Engineer: A small helical binder has to settle onto a surface whose charged and polar groups are already well served by water. Which side chains make that exchange worthwhile? The target here is an AraC family two-component transcriptional regulator from Alcaligenaceae, possibly just one domain of it.

Target: MSYVSPIIHPEESNEQNVLLAIKQHIASGPATLNLDELSQAIGISKKRISSIFRKQLGISATQFLRDERMRRAQRLLVQTSLDIRTIAQTLGYSSSANFSNAFRDYVGMSPSDFRDKAPMASITALQGSTRWSSSDF

Starting minibinder: MTLDEKIKAILDENGIDPTDPDAKRYAKGIALFKEAAKTKNKKDRQKLLDKSGSIFAMLGDEDIQNKMVKLIQ

Folding the sequences together gives this model.
Amino acid sequence: MSYVSPIIHPEESNEQNVLLAIKQHIASGPATLNLDELSQAIGISKKRISSIFRKQLGISATQFLRDERMRRAQRLLVQTSLDIRTIAQTLGYSSSANFSNAFRDYVGMSPSDFRDKAPMASITALQGSTRWSSSDF
Amino acid sequence: MTLDEKIKAILDENGIDPTDPDAKRYAKGIALFKEAAKTKNKKDRQKLLDKSGSIFAMLGDEDIQNKMVKLIQ
């Protein structure tokens, strides 16, 4: 016999659909990652994105995106030979000076120092470990 | 509209409020911008704008700095 159609999902689940779309967009690795870019990519206002992050995740969207951008910076510094200017451009900073200042504020050392102190064993550990997912925060 | 009201409108458009974990950094960047807006010496004003811009770059919101700078041009 036929299945009865699923009970109508209330539109209140729309926020969960938006959050999933945001997570998928971030996972696709866009060149820039800031609230403006996210708003344009998803088609939802910055204010609504921020509200959804706070309601569903308990953190601000800007904090989450900054954390993600800095994690990407650390991976690029360790896993590639890209120069600092190229990394800054890849992450959407207007200048390498602004990137270096933001990185030092977040990590506690310059991008160049971070790269010099990162042993090759760290690269292997980063690639072989899934413990460093966004879900661990 | 006053400068404060125009800045508040920009923050509201971006979903930024006093409970934001980064609210203190936003406040610092805005304070530097407002000091720049009051500074007549061109060299000193630019130094303050650069400091404000660095904070907004760290927050990932250089667009907010750009919108604020347009308010005083």

Analyst: Every structure and outcome here comes from computation, with no assay behind it. Each mutant carries a substitution in the binder and is compared with the incumbent, the best design so far.

Engineer: G15N changes a loop glycine whose contacts are unknown, since the starting design has no reliable pose. Is my colleague right to expect poorer binding?

Analyst: Yes, predicted binding is weaker. The mutant cannot be placed reliably either, so no contact explains the result.

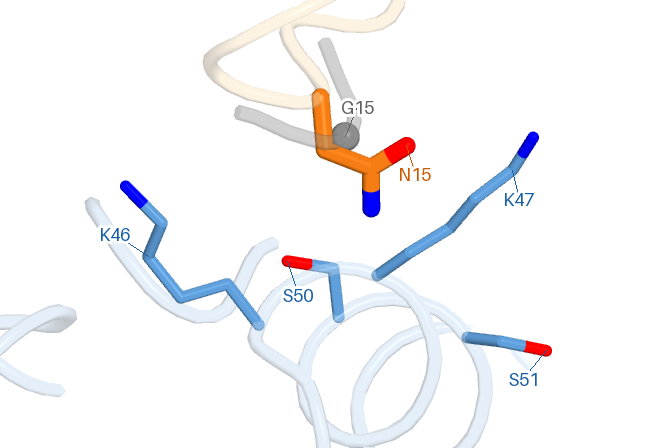
G15N is shown with the old residue in gray, the new one in orange, and target K46, K47, S50 and S51 in blue. Each close-up shows one of several predicted models, with close polar atoms joined by dashes; the text follows the consensus of the predictions, so the two can differ.

Engineer: D22E lengthens a loop aspartate, also without known partners. Which describes this mutant, a stronger binder or a weaker one?

Analyst: A weaker one, as modelled. The charge is preserved, but with the pose still uncertain, the cause remains open.

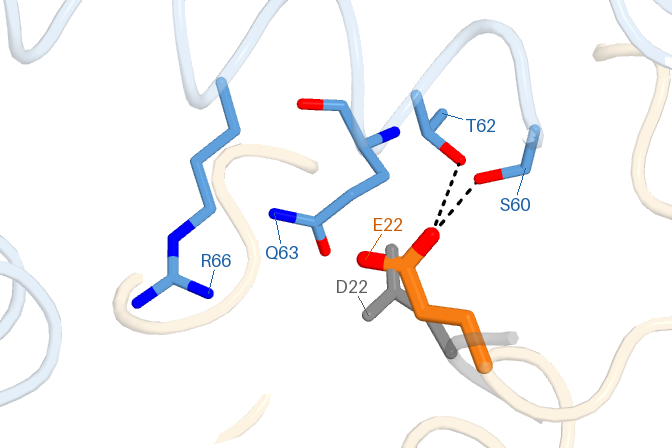
D22E is shown with target S60, T62, Q63 and R66.

Engineer: K67E reverses a charge in helix 4 of this still unplaced binder. Would that make binding worse or better?

Analyst: Far better, by prediction, and the mutant becomes the incumbent. E67 forms a salt bridge with target K46. Plausibly, attraction replaces repulsion between lysines and helps the binder settle.

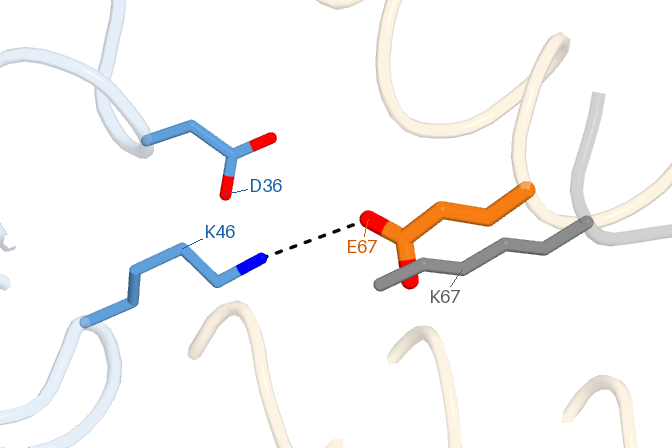
K67E is shown with target D36 and K46.

Engineer: Loop residue D17 has no consistent contact with the target. True or false: D17E strengthens binding.

Analyst: True, predicted binding improves, and D17E joins K67E in the incumbent. E17 lies against target R54 and forms a salt bridge with it, probably because the extra methylene supplies the reach.

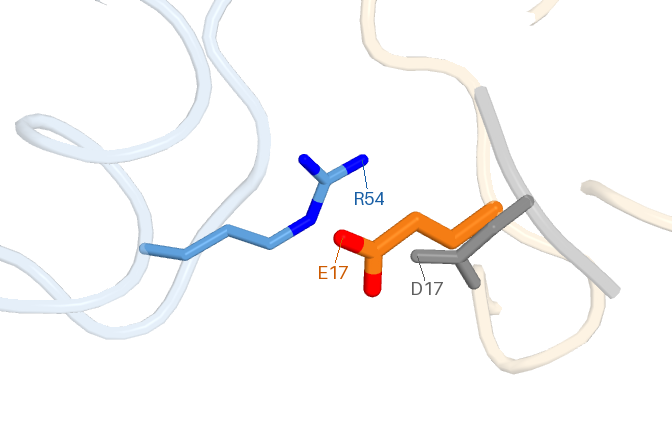
D17E is shown with target R54.

Engineer: E13S shortens a helix 1 residue whose backbone hydrogen-bonds to the backbone of target K47. Does it bind more poorly, as my colleague thinks?

Analyst: No, computed binding is comparable, and the incumbent stays. Serine keeps that bond, presumably because it needs no particular side chain.

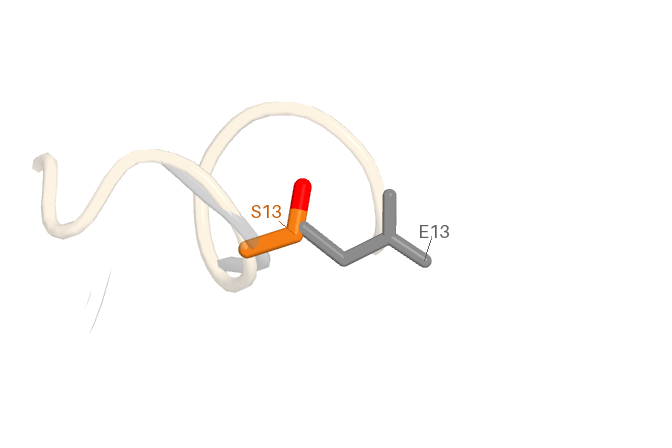
E13S is shown with no target residue near enough to draw.

Engineer: E17Q removes the charge from the glutamate that rests on target R54 and pairs with it. Stronger or weaker?

Analyst: Weaker, in the prediction. Q17 still rests on R54, but the salt bridge is gone, and a polar amide apparently offers little in return.

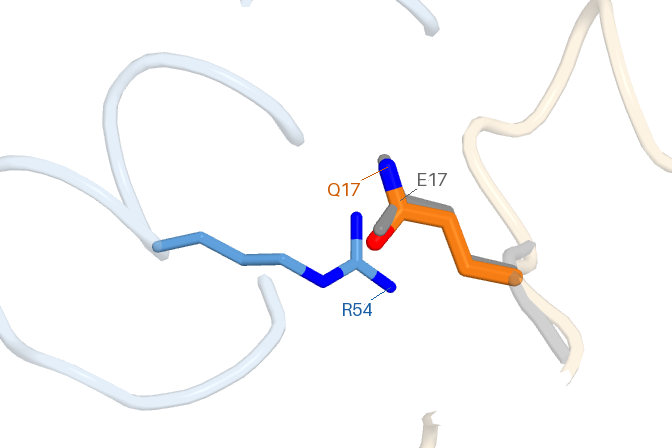
E17Q is shown beside target R54.

Engineer: Would E17L, replacing that same partner of target R54 with a hydrocarbon, make binding worse or better?

Analyst: Neither, as modelled, so E17 stays. Leucine lies against R54 without a salt bridge. Its nonpolar contact may make up for the missing charge, whereas glutamine is too polar to do so and aspartate too short to reach.

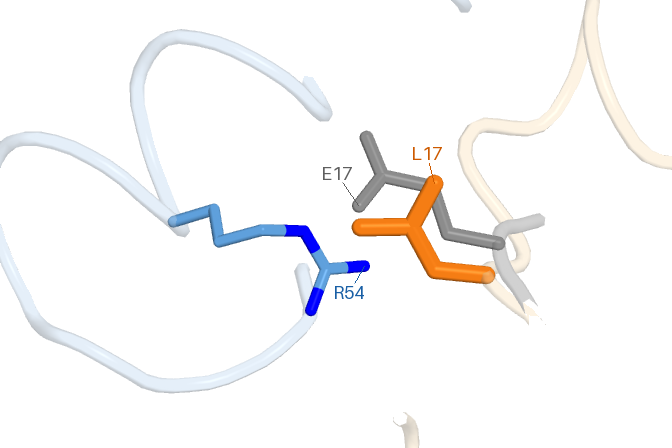
E17L is shown beside target R54.

Engineer: G53, in helix 3, only grazes target N98. True or false: G53Q strengthens binding.

Analyst: False; predicted binding weakens. Q53 merely brushes target S94 and N98, while hydrogen bonds from binder S54 to target N101 and binder D61 to target T62 disappear. The added bulk may shift the helix.

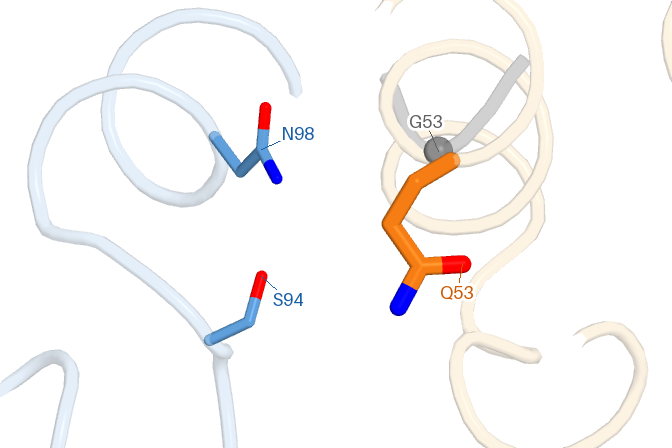
G53Q is shown with target S94 and N98.

Engineer: G53T puts a shorter, branched side chain on that glycine beside target N98. Is my colleague right that it binds more poorly than the incumbent?

Analyst: Yes, that is the prediction. T53 also just brushes target S94 and N98. Binder M58 gains contact with target A102, but binder N14, S54 and E62 lose hydrogen bonds to target S50, N101 and N98, respectively. Both substitutions suggest there is little room here.

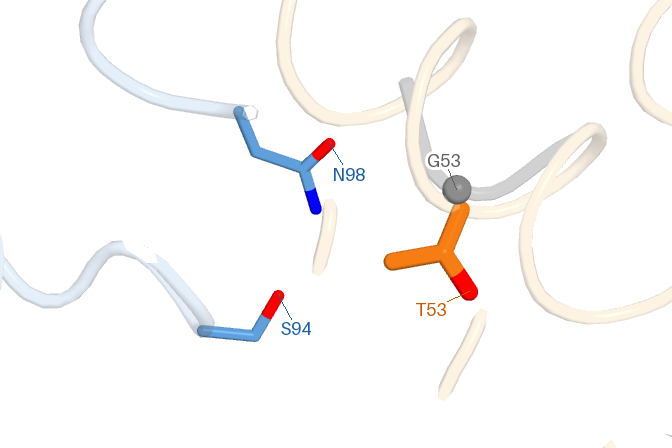
G53T is shown with target S94 and N98.

Engineer: M58, in helix 3, lies against target N101 and D105, and its backbone hydrogen-bonds to target R66. Would M58N be worse or better?

Analyst: Far worse, as computed. N58 keeps the backbone bond and touches target A102 and D105, but binder E17 and E67 lose their salt bridges. Methionine's long nonpolar chain may seat the binder so that those distant pairs can form.

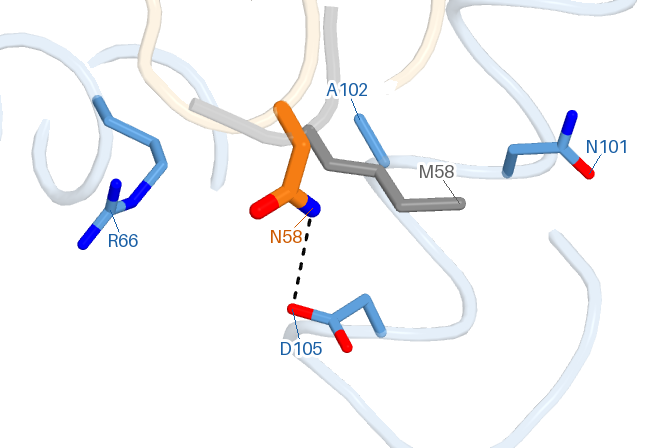
M58N is shown with target R66, N101, A102 and D105.

Engineer: Its neighbor L59 makes only glancing contact with target T62 and R66. True or false: L59R strengthens binding.

Analyst: False; predicted binding is much weaker. R59 brings a positive charge close to target R66, and binder E62 loses its hydrogen bond to the backbone of target S94. Repulsion is the likely cause.

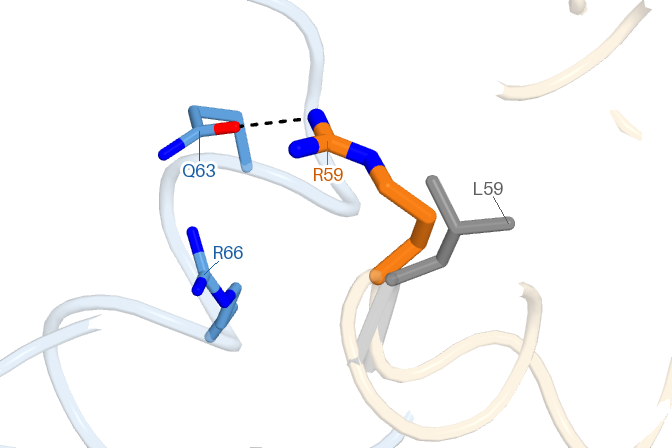
L59R is shown with target Q63 and R66.

Engineer: Y26I replaces a helix 2 tyrosine that just brushes target T62. My colleague expects poorer binding. Is that so?

Analyst: Yes, far poorer in the model. I26 has no lasting target contact. Binder M58 gains contact with target A102, but binder S54 loses its bond to target N101, and binder D61 its hold on target T62. The ring may support the binder's own helix packing, and through it the interface.

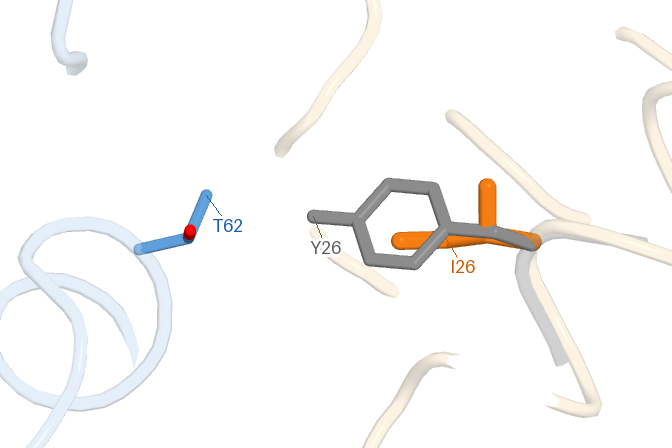
Y26I is shown with target T62.

Engineer: D20Y puts an aromatic ring in place of a loop aspartate that forms a salt bridge with target R54. A stronger binder or a weaker one?

Analyst: A much weaker one, by prediction. Y20 finds no stable partner, and the salt bridge from binder D22 to target R66 also goes. D20 probably anchors this stretch of loop.

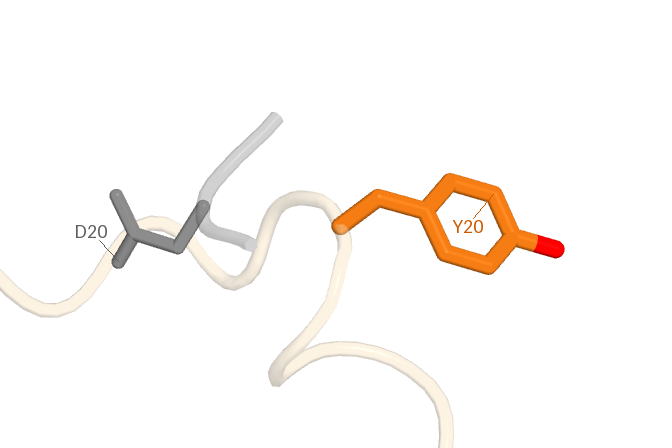
D20Y is shown with the old binder laid onto the new pose and no target residue near enough to draw.

Engineer: D61, in helix 4, rests on target T62 and hydrogen-bonds to it. Would D61A make binding worse or better?

Analyst: Better, as predicted, and the incumbent becomes D17E/D61A/K67E. A61 only grazes target T62, so the contacts do not explain the gain. Perhaps stripping water from the aspartate costs more than its hydrogen bond repays.

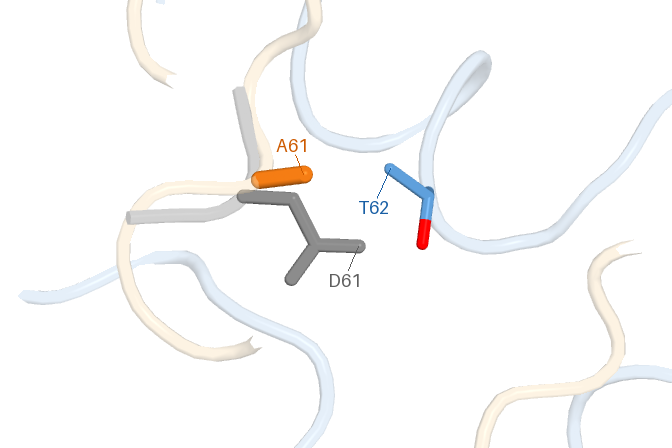
D61A is shown with target T62.

Engineer: In this incumbent, the backbone of loop residue G15 hydrogen-bonds to target R54. True or false: G15T strengthens binding.

Analyst: False; modelled binding weakens. T15 keeps that bond, touches target K47 and S50, and hydrogen-bonds to S50. However, binder E13 loses its backbone bond to K47, and binder N14 and E17 no longer lie against target K46 and R54, respectively. Since asparagine also fares worse, the loop may need a shape that glycine adopts most easily.

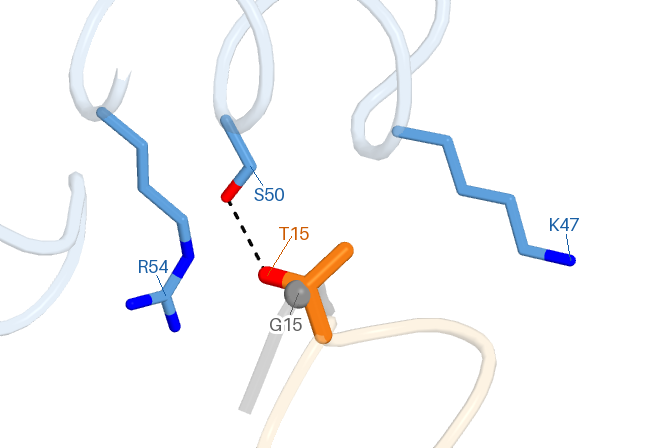
G15T is shown with target K47, S50 and R54.

Engineer: D63P puts proline in helix 4, where the aspartate rests against target N34. Is my colleague right to expect poorer binding?

Analyst: No, predicted binding is comparable, and D63 stays. Proline keeps the contact with N34, which suggests that it needs no charge. Binder E67 comes near the like charge of target D36, with no evident net cost.

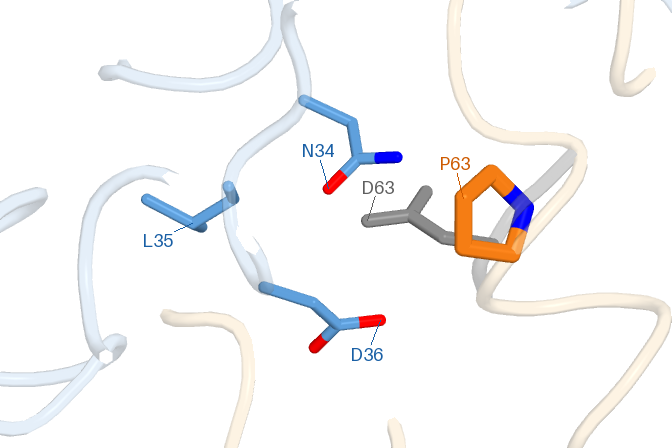
D63P is shown with target N34, L35 and D36.

Engineer: A57L enlarges a helix 3 alanine nestled against target Y93 and N98. Stronger or weaker?

Analyst: Far weaker, as computed. Leucine touches the same residues, but binder D22 loses its salt bridge to target R66, and binder S54 and E62 lose hydrogen bonds to target N101 and the S94 backbone. The larger side chain probably wedges the surfaces apart.

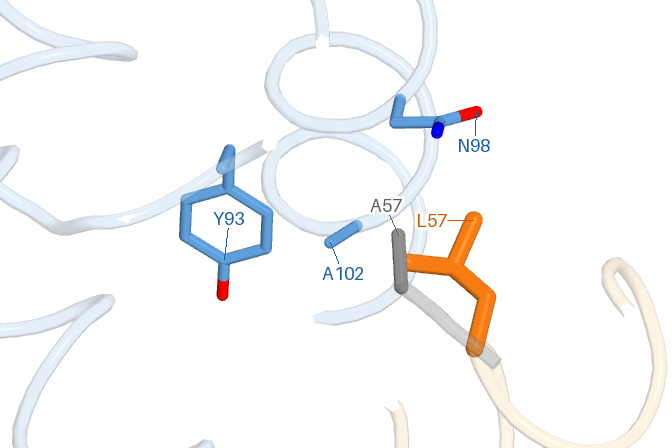
A57L is shown with target Y93, N98 and A102.

Engineer: D12, in helix 1, lies against target K47 and forms a salt bridge with it. Would D12R make binding worse or better?

Analyst: Neither, by prediction, so D12 stays. R12 makes no consistent target contact. The lost bridge seems to contribute little, perhaps because water competes well for both charges.

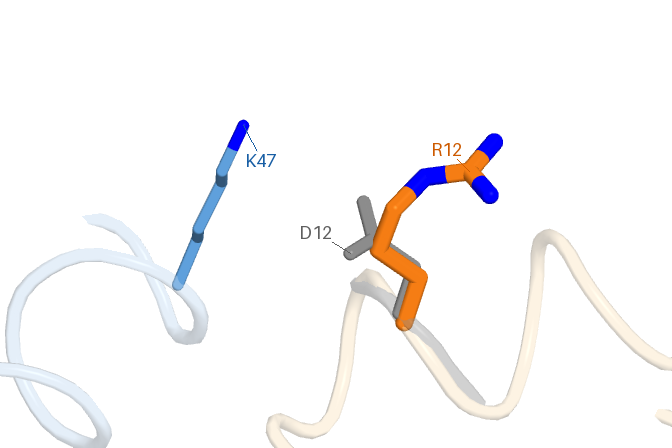
D12R is shown with target K47.

Engineer: Which design ranks highest overall?

Analyst: D17E/D61A/K67E, which has a confidently modelled interface and is predicted to bind far better than the start.

Its sequence: MTLDEKIKAILDENGIEPTDPDAKRYAKGIALFKEAAKTKNKKDRQKLLDKSGSIFAMLGAEDIQNEMVKLIQ

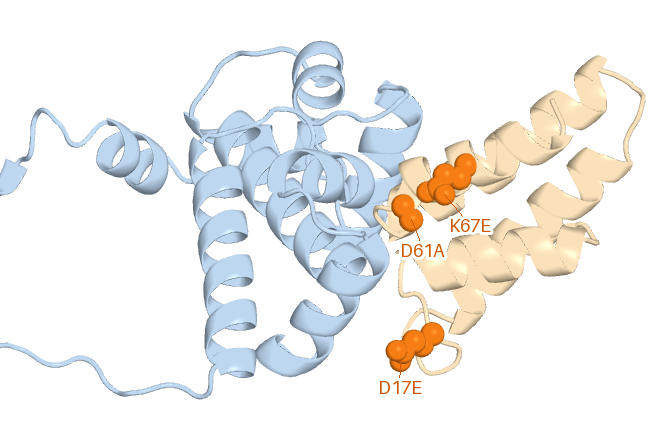
The whole final complex is shown with the target in pale blue, the binder in pale orange, and side chains that differ from the start as orange spheres.

Engineer: What does this target want from a binder?

Analyst: The predictions favor acidic side chains facing its basic ones: binder E67 at target K46, binder D20 and E17 at target R54, and binder D22 at target R66. At binder position 17, leucine serves about as well as glutamate, while aspartate and glutamine fall short.

They also favor a close fit along helix 3, with glycine at 53, a small alanine at 57 against target Y93 and N98, and a long nonpolar methionine at 58 against target N101 and D105. Around these, binder S54 hydrogen-bonds to target N101, binder E62 to target S94 and N98, and binder N14 to target K46, while binder R25 pairs with target D105, though no substitution tests those roles directly. Alanine is preferred to aspartate at binder position 61, and glycine at 15 and tyrosine at 26 are worth keeping. Binder positions 12, 13 and 63 each tolerate the substitution tried, although E13 does pair with target K46 in the final model.

The predictions argue against positive charge at binder positions 59 and 67, added bulk at 15, 53 and 57, a short polar residue at 58, and trading the acid at 20 for a ring. They also warn against judging a substitution by its own contacts, since a side chain can keep or gain partners while the interface loses others farther away.